Editing a minibinder against a Shewanella protein acetyllysine N-acetyltransferase

The target is protein acetyllysine N-acetyltransferase from Shewanella, possibly a single domain of it: MSKPEIDPNHIVVFTGAGISADQLATFTDDNGLWLKYRVEEVSSAQALKAYPEKVIDFYNFRKQEVLSAHPNPAHIAIAELEKKYRVSVVTSNVDNLHERAGSTQVYHVHGSLFEARHLESDVSFSIGDRLYSLENNERPHVVLFGEQVPNLYEVKKLFKTASKVLIVGTSLTVKPVCNLPKYARGRAEKILVSKHVNKRPYGFEFIPLDAIIAVPLIVKRWLNQH

The starting binder is: QEKVSPELAAKWIKAAGFLASMGPLSGASKNVIRDAFDYMTDEDIRRGAAYLVENHSDEVLDSIADALSPENRAKFEKFRAEAQ

Predicted structure:
């Protein structure tokens, strides 16, 4: 009675940067000029404090990249599961490509490029497609290096009720979110699709393929079951 | 059943060879391979068998064949034999 009942129609999909790597990786030509900064120089709490204009410019650049990107076949396939299942998308990604593909229940555990907060506030607000304004005391509502990840209590509950768990495009190296898969139930169908993984979570079957190759086939199978 | 493009089928064939070459197939990997072949035309399977013969060992091809439906296994083994 203390454990939630598994919902046979509930799927959790947990995604990392590897699902979007075809579009949001550095688009270097042969000379590699797109990496203008070390990530820690622009994506840390220390950098935000010391060089806020530089951090805001970097995140506005990243947001413009997302605005120019499009959902890929893996994003679209995940959204199509909602034709038959209750789908909870848990993502460490800060883009909105799952939402743009049609996913209706998306949980951003590291925040979103489409939300902001004021520097001294914990309360986020939507900014849509507009860019961040430091003059308006805005910062990205994203988890920077050195910041704590928000409480994962509600996300952990999603894993505990899912009958199917699909992990896509993460090496499972970033704490605390790398530990979320252990909340998946023993009786759940558990699949990990990633080219690389640091340590395969217990009970997950591993498919070392690109998301755009494997995810559509897995989705087709789940949509066609009985 | 609606079939996929020849280009997508070719990508799935390469993925099948890669998966089978890494060691024993997991249940999920077998399902991916089996389902992929169900969306292929006979010509896609023929081209796929030729590719796999050229690029992978008989052990790899046997592992793939074992994952397939009986119908697709028969087609695959016929085309495999023709490619050798």
């Amino acid at each position: 009675m203390s454990k939630p009942e598994i919902d046979p129609n509930h799927i959790v999909v947990f995604t990392g940067a590897g699902i979007s790597a075809d579009q949001l990786a550095t688009f270097t030509d042969d000379n590699g000029l797109w990496l203008k900064y070390r990530v820690e120089e622009v994506s840390s709490a220390q950098a935000l404090k010391a060089y806020p204009e530089k951090v805001i410019d970097f995140y506005n650049f990243r947001k413009q990249e997302v605005l120019s990107a499009h959902p890929n076949p893996a994003h679209i396939a995940i959204a199509e599961l909602e034709k038959k299942y209750r789908v909870s998308v848990v993502t460490s990604n800060v883009d909105n490509l799952h939402e743009r593909a049609g996913s209706t229940q998306v949980y951003h555990v590291h925040g979103s490029l489409f939300e902001a907060r004021h520097l001294e506030s914990d309360v986020s607000f939507s900014i849509g497609d507009r860019l961040y304004s430091l003059e308006n005391n805005e910062r990205p509502h994203v988890v920077l290096f050195g910041e704590q990840v928000p409480n994962l209590y509600e996300v952990k509950k999603l894993f505990k009720t899912a009958s199917k768990v699909l992990i896509v495009g993460t090496s499972l190296t970033v704490k605390p979110v790398c530990n979320l898969p252990k909340y998946a139930r023993g009786r759940a169908e558990k699949i990990l699709v990633s080219k690389h993984v640091n340590k395969r979570p217990y009970g997950f079957e591993f498919i070392p393929l690109d998301a755009i190759i494997a995810v559509p086939l897995i989705v087709k199978r789940w949509l066609n079951q009985h | 059943q609606e079939k996929v493009s020849p280009e997508l089928a070719a990508k799935w064939i390469k993925a099948a060879g890669f998966l089978a070459s890494m060691g024993p197939l997991s249940g999920a990997s077998k399902n991916v391979i089996r389902d992929a072949f169900d969306y292929m035309t006979d010509e896609d399977i023929r081209r796929g068998a030729a590719y796999l013969v050229e690029n992978h060992s008989d052990e790899v091809l046997d592992s793939i064949a074992d994952a397939l439906s009986p119908e697709n296994r028969a087609k695959f083994e016929k085309f495999r034999a023709e490619a050798q």

Nothing here rests on measurement; every structure and every effect on binding is predicted.

1. The first variant changes binder alanine 28 to leucine and tyrosine 39 to phenylalanine. Ala28 lies against the target's Glu205 and Ile207, with a backbone hydrogen bond to Glu205, while Tyr39 rests on target Lys220 and hydrogen-bonds to Asn224. According to the prediction, the pair makes the binder far worse at holding the target. No reliable bound arrangement emerges. Leucine may crowd a close approach, or the missing hydroxyl may matter; the two cannot be separated. The starting design remains the incumbent.

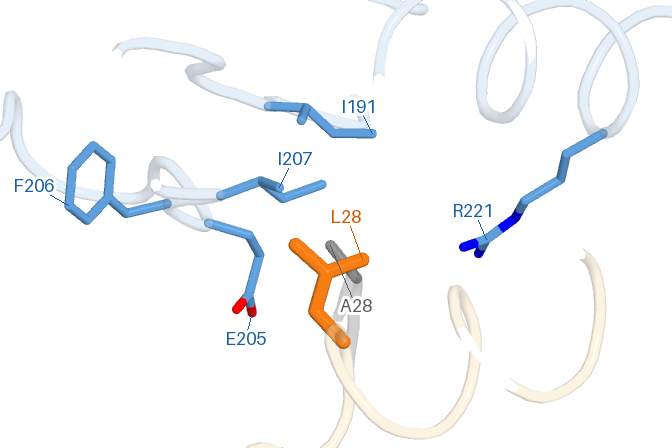
Alanine 28 to leucine near target Glu205 and Ile207, with the old side chain gray, the new one orange and target residues blue. These views use one predicted model apiece and draw its polar contacts as dashes; some don't hold up in repeat predictions, and the text doesn't count them.

2. Phenylalanine 18 goes to lysine and serine 26 to isoleucine. Phe18, in the binder's first helix, covers target Pro208 and Leu209; Ser26, in a loop, only grazes target Glu205 and Phe206. With these edits, affinity will probably increase. Yet Lys18 merely brushes the same two residues, Ile26 finds no lasting partner, and hydrogen bonds from the binder's Gly27 backbone to Glu205 and from its Asn31 to target Arg221 disappear. The contacts do not explain the gain, and neither edit can claim it alone. Both are carried forward.

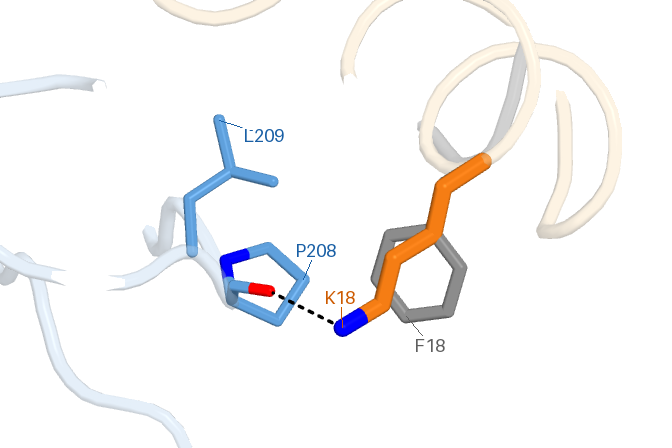
Phenylalanine 18 to lysine beside target Pro208 and Leu209.

3. Alanine 15 becomes arginine and valine 32 becomes methionine. Ala15, on the binder's first helix, touches target Leu209, and Val32, on the second, touches target Leu217. In silico, the combination should lower affinity sharply. The variant has no convincing docked position. A long, charged arginine seems ill suited to a spot against a leucine, though methionine may share the blame. Both edits are dropped.

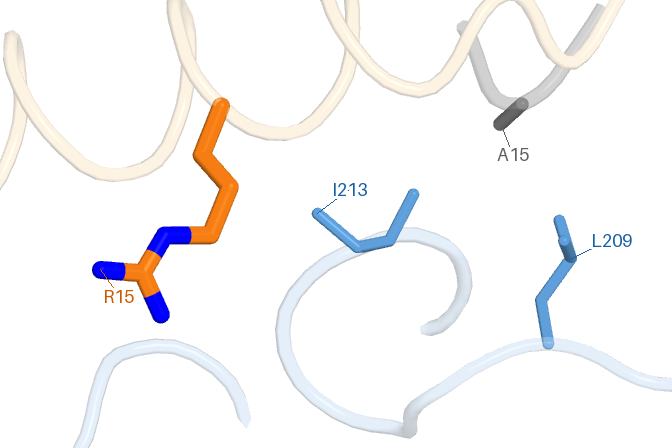
Alanine 15 to arginine, laid onto the earlier design's pose, with target Leu209 and Ile213.

4. Tyrosine 39 is changed to arginine, replacing the binder ring that lies on target Lys220 and hydrogen-bonds to Asn224. If this edit is made, binding is likely to be much poorer, and the incumbent stands. The complex cannot be modelled with confidence. Arginine presumably brings positive charge too near target Lys220 and Arg221, while giving up a ring that suits the lysine's hydrocarbon stem.

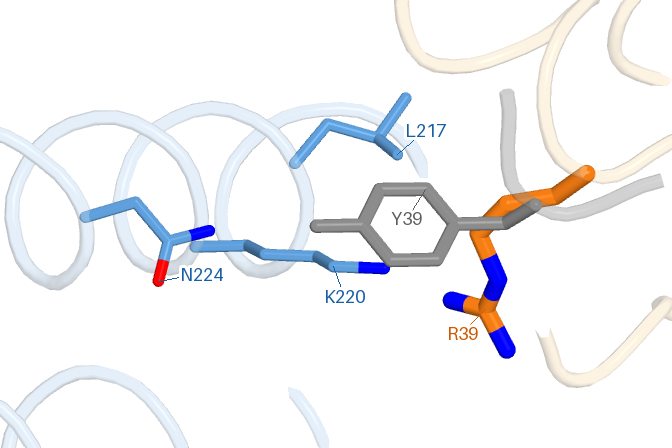
Tyrosine 39 to arginine among target Leu217, Lys220 and Asn224.

5. Leucine 19, which sits in the binder's first helix against the target's Pro208 and Leu209 loop, becomes glutamate. Set against the incumbent, this variant's predicted affinity comes out far behind. No trustworthy binding mode is found. The likely cost is pressing a carboxylate onto nonpolar side chains that cannot replace the water it sheds. Leucine stays.

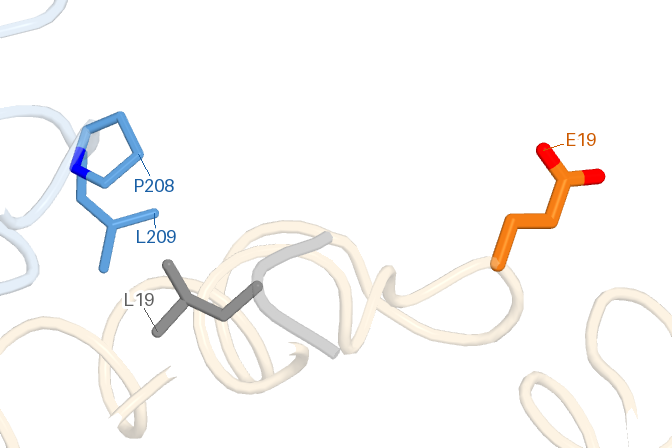
Leucine 19 to glutamate, laid onto the earlier design's pose, with target Pro208 and Leu209.

6. Valine 32 is changed to leucine. The binder's valine rests on Leu217 in the target helix. Introduced into the incumbent, the edit produces a gain in predicted binding. Leu32 keeps that contact and also reaches target Ile207 and Ala214. The extra carbon apparently lets it fill the nonpolar space between the target's strand and helix, and leucine generally suits a helix better than valine does. This variant becomes the incumbent.

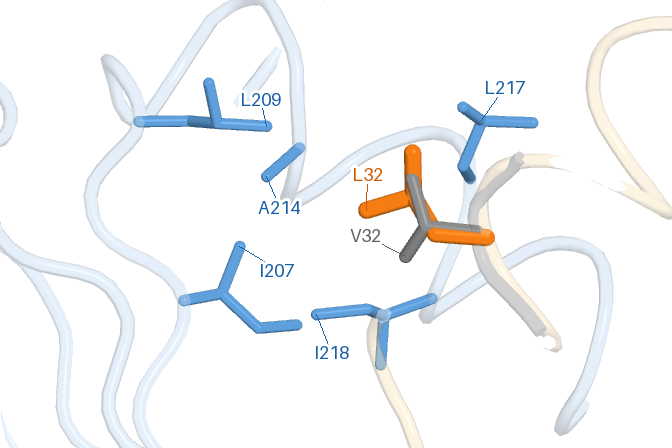
Valine 32 to leucine among target Ile207, Ala214 and Leu217.

7. Aspartate 35, which forms a salt bridge from the binder's second helix to target Arg221, becomes leucine. The prediction is that this makes the binder much worse at holding the target. Leu35 leans on target Lys220 and Arg221, and binder Leu32 picks up target Ile218, but Ala28 and Leu32 both leave target Ile207, and binder Asn31 stops packing on Arg221. The salt bridge may therefore help position the whole helix, which nonpolar contact fails to do. Aspartate is kept.

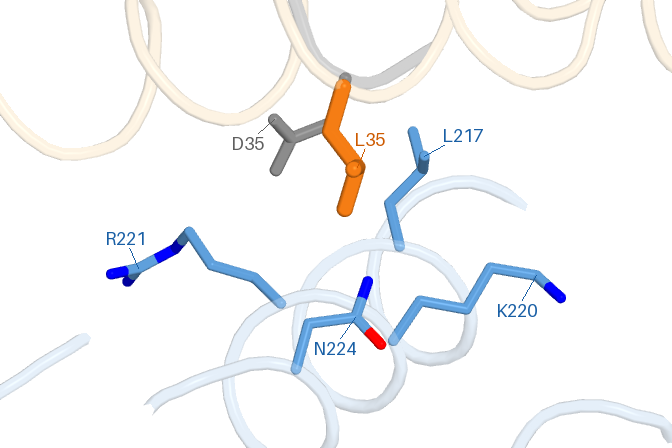
Aspartate 35 to leucine beside target Lys220 and Arg221.

8. Lysine 18 goes to glutamate and glycine 27 to leucine. In the current model, binder Lys18 hydrogen-bonds to the backbone of target Pro208, and Gly27 just skims target Glu205. In the event of both edits, affinity will probably fall steeply. Glu18 only grazes target Leu209, Leu27 gets no further with Glu205, and binder Ala28 loses its contact with target Ile191. Glutamate cannot donate a hydrogen bond to a backbone carbonyl, and leucine may strain a loop that had glycine's freedom. Either could be responsible, and neither is kept.

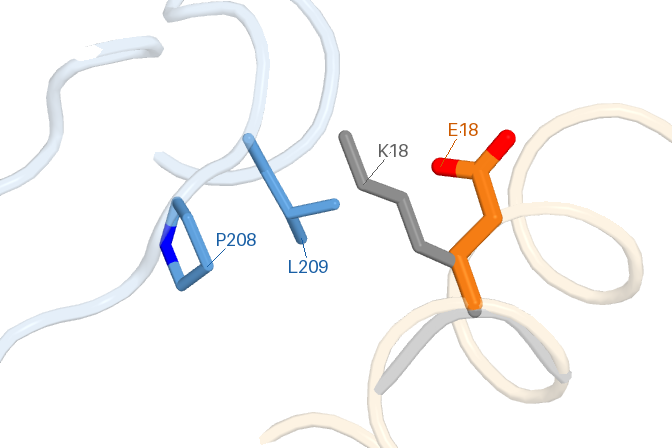
Lysine 18 to glutamate near target Pro208 and Leu209.

9. Leucine 19 is changed to phenylalanine, putting an aromatic ring where the binder meets target Pro208 and Leu209. Computationally, this should lower affinity a great deal, so the incumbent is unchanged. The binder settles into no dependable position. Being nonpolar is evidently not enough here; a larger, rigid ring probably does not fit the space that leucine occupies.

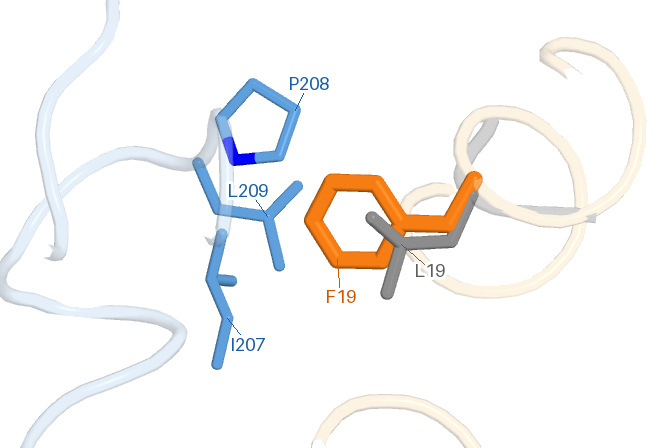
Leucine 19 to phenylalanine, laid onto the earlier design's pose, with target Ile207, Pro208 and Leu209.

10. Leucine 19 becomes isoleucine, a side chain of equal size at the same contact with target Pro208 and Leu209. With this edit, binding is likely to be poorer. Binder Ile19 still touches Leu209 but no longer Pro208. Branching nearer the backbone seems to put the bulk in the wrong place to cover both, so shape appears to count along with size and polarity. Leucine is retained.

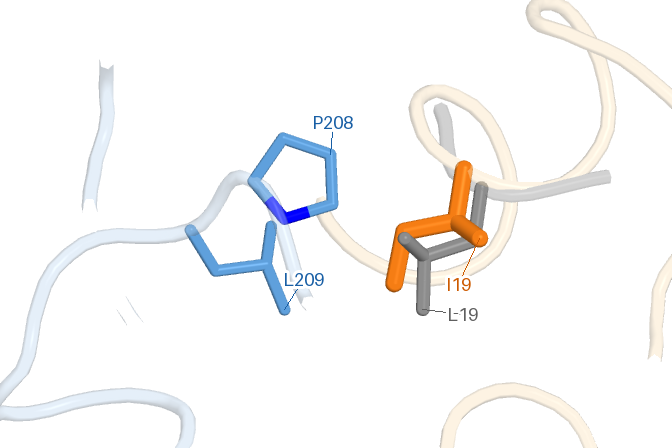
Leucine 19 to isoleucine against target Pro208 and Leu209.

11. Leucine 32 goes to phenylalanine and alanine 36 to leucine, a turn apart on the binder's second helix. Leu32 contacts target Ile207, Ala214 and Leu217, and Ala36 also sits on Leu217. The variant's computed affinity comes out well behind the incumbent's. Phe32 trades Ile207 for target Leu209, Leu36 hardly reaches Leu217, and binder Asp35 now leans on that leucine. Enlarging both neighbors may shift the helix on its seat, though the effect cannot be assigned to either. Both are discarded.

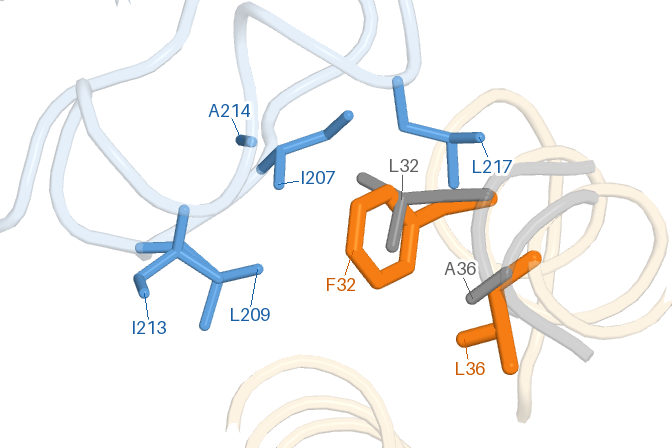
Leucine 32 to phenylalanine and alanine 36 to leucine, with target Ile207, Leu209, Ala214 and Leu217.

12. Alanine 36, the binder's small contact on target Leu217, is changed to methionine. In the incumbent, this produces essentially no net change in predicted binding. Met36 still lies on Leu217, while binder Trp12 loses its hydrogen bond to the backbone of target Ile213 and Tyr39 loses its bond to target Asn224. A flexible nonpolar chain seems to be accommodated, with any benefit perhaps offset by those losses. Alanine stays.

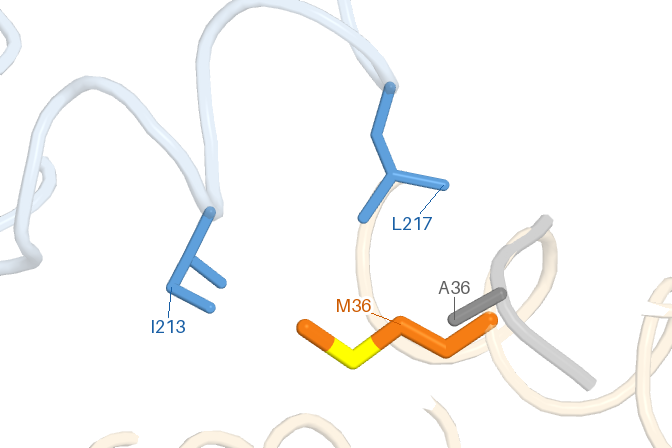
Alanine 36 to methionine near target Ile213 and Leu217.

13. Tryptophan 12 becomes tyrosine. The tryptophan, in the binder's first helix, hydrogen-bonds to the backbone of target Ile213 and rests on Leu217. According to the prediction, the edit makes the binder better at holding the target. Tyr12 gives up the hydrogen bond but lies against both Ile213 and Leu217, and the bond from binder Tyr39 to target Asn224 also goes. The smaller ring probably fits this nonpolar face of the helix well enough to outweigh both. This is the new incumbent.

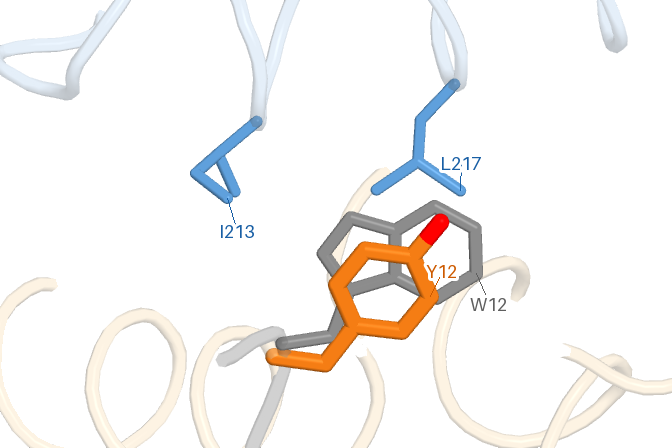
Tryptophan 12 to tyrosine against target Ile213 and Leu217.

14. Alanine 15, whose methyl group meets target Leu209, is changed to leucine. Given this edit, affinity will probably decrease markedly. Leu15 adds target Ile213, and binder Lys18 comes to rest on Leu209, but binder Leu19 loses target Pro208, and Leu32 loses its contacts with target Leu209 and Ala214. The larger side chain seems to act as a wedge, gaining contact locally while lifting its neighbors away. Alanine is kept.

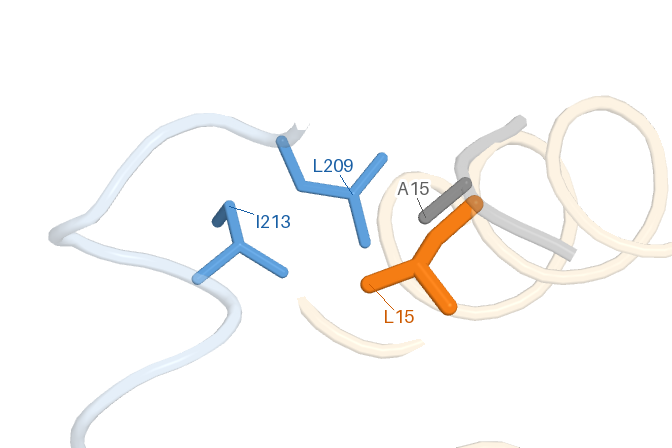
Alanine 15 to leucine beside target Leu209 and Ile213.

15. Asparagine 31 becomes tryptophan. In the incumbent, this residue of the binder's second helix both hydrogen-bonds to target Arg221 and lies against it. In silico, the edit should leave affinity about where it is. Trp31 loses the hydrogen bond but spreads over target Ile191, Ile218 and Arg221. Meanwhile binder Ala28 stops packing on target Ile191 and Glu205, and Leu32 leaves target Leu209. Gains and losses appear to cancel, and asparagine remains.

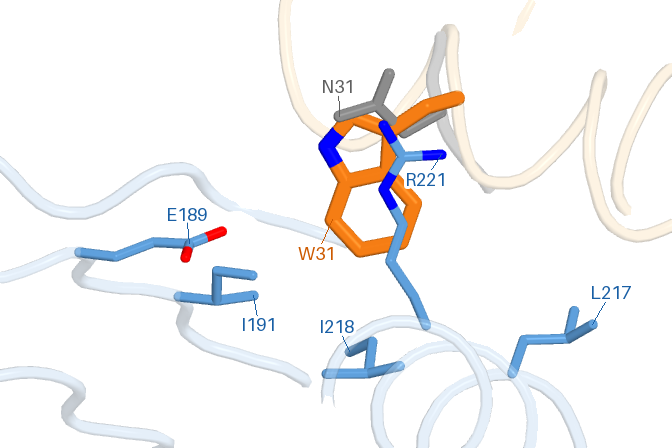
Asparagine 31 to tryptophan among target Ile191, Ile218 and Arg221.

16. Alanine 36 is changed to glutamate, at the binder's contact with target Leu217. If this edit is made, binding is likely to be far poorer, and the incumbent stands. Glu36 still touches Leu217, so the contacts alone do not explain the drop. Since methionine was tolerated here, length is an unlikely culprit; a charge held against a nonpolar surface is more plausible.

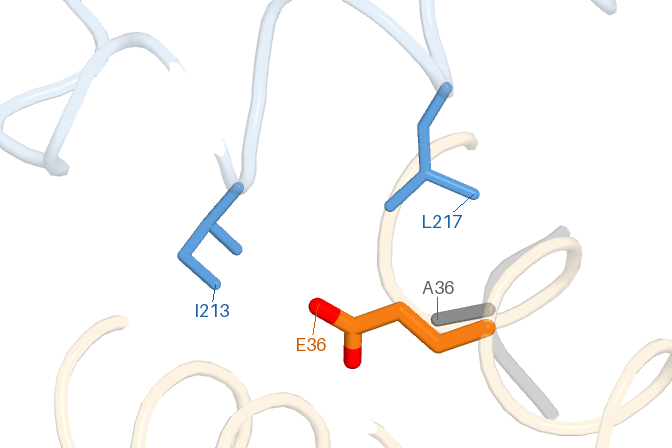
Glutamate replacing alanine 36, near target Ile213 and Leu217.

17. Tyrosine 12, the binder ring spanning target Ile213 and Leu217, becomes methionine. Against the incumbent, the variant's modelled affinity comes out behind. Met12 keeps Leu217 but lets go of Ile213. Tryptophan and tyrosine each engaged Ile213, in different ways, and a slender, flexible chain presumably covers this patch less well than either ring. Tyrosine stays.

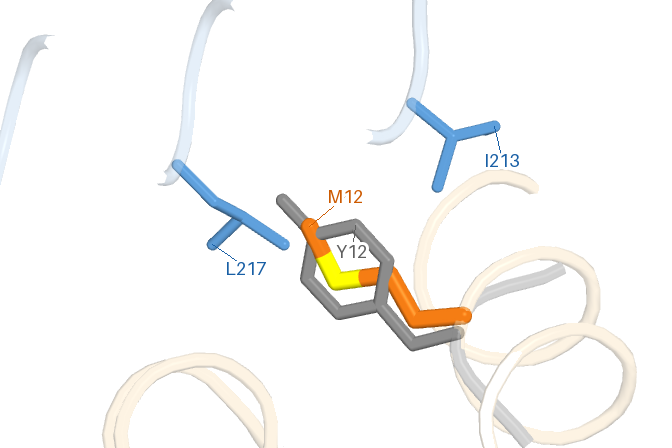
Tyrosine 12 to methionine beside target Ile213 and Leu217.

18. Leucine 19 is again changed to phenylalanine, now in a binder carrying Tyr12. The leucine still lies on target Pro208 and Leu209. Introduced into this incumbent, the edit produces a large loss in predicted binding. Once more the complex has no reliable arrangement, suggesting that the smaller ring at position 12 frees no room for a larger one here. The edit is dropped.

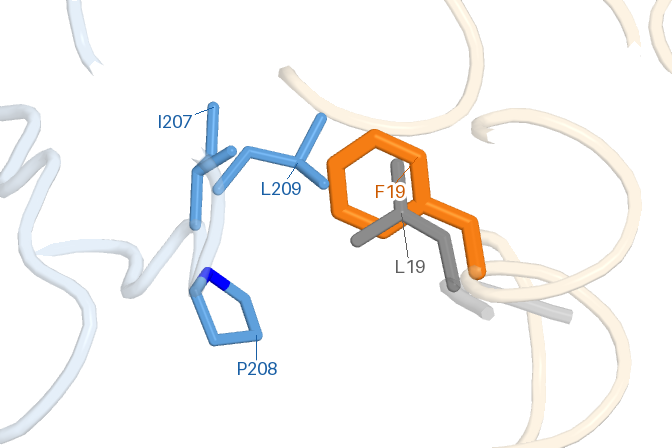
Leucine 19 to phenylalanine with target Ile207, Pro208 and Leu209.

The best design overall is variant 13, which has a confidently modelled interface and is predicted to bind far better than the start. It carries tryptophan 12 to tyrosine, phenylalanine 18 to lysine, serine 26 to isoleucine and valine 32 to leucine.

Its sequence is: QEKVSPELAAKYIKAAGKLASMGPLIGASKNLIRDAFDYMTDEDIRRGAAYLVENHSDEVLDSIADALSPENRAKFEKFRAEAQ

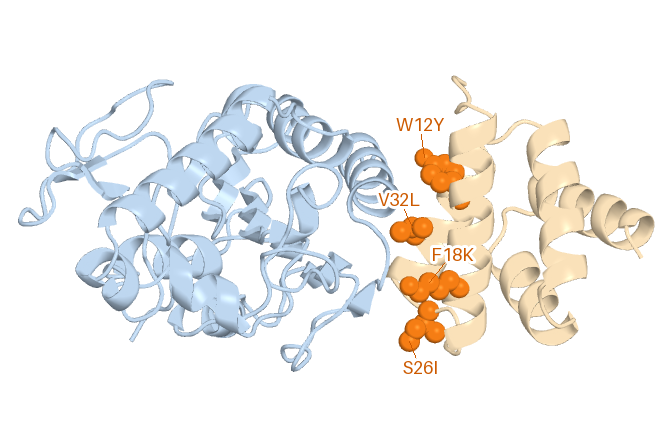
The whole final complex, target pale blue and binder pale orange, with side chains that differ from the start as orange spheres.

For this target, the predictions favor closely fitted nonpolar side chains over Ile207, Pro208, Leu209, Ile213, Ala214 and Leu217. On the binder, that means leucine at 19 to cover Pro208 and Leu209, leucine at 32 to reach between strand and helix, tyrosine at 12 across Ile213 and Leu217, and a small alanine at 15. Position 36 takes alanine or methionine.

Toward the target's basic Lys220 and Arg221, the models prefer aspartate at binder position 35 for the salt bridge and tyrosine over arginine at 39, while 31 accepts asparagine or tryptophan. Lys18, which bonds to the target's Pro208 backbone, Ile26, and Ala28, which sits close against the target's strands, belong to the favored design, but none was tested alone.

The predictions argue against glutamate at binder positions 19 and 36, extra bulk at 15 and 19, isoleucine at 19, methionine at 12, and trading the salt bridge for nonpolar contact. A larger side chain is favored where it fills available space without displacing its neighbors.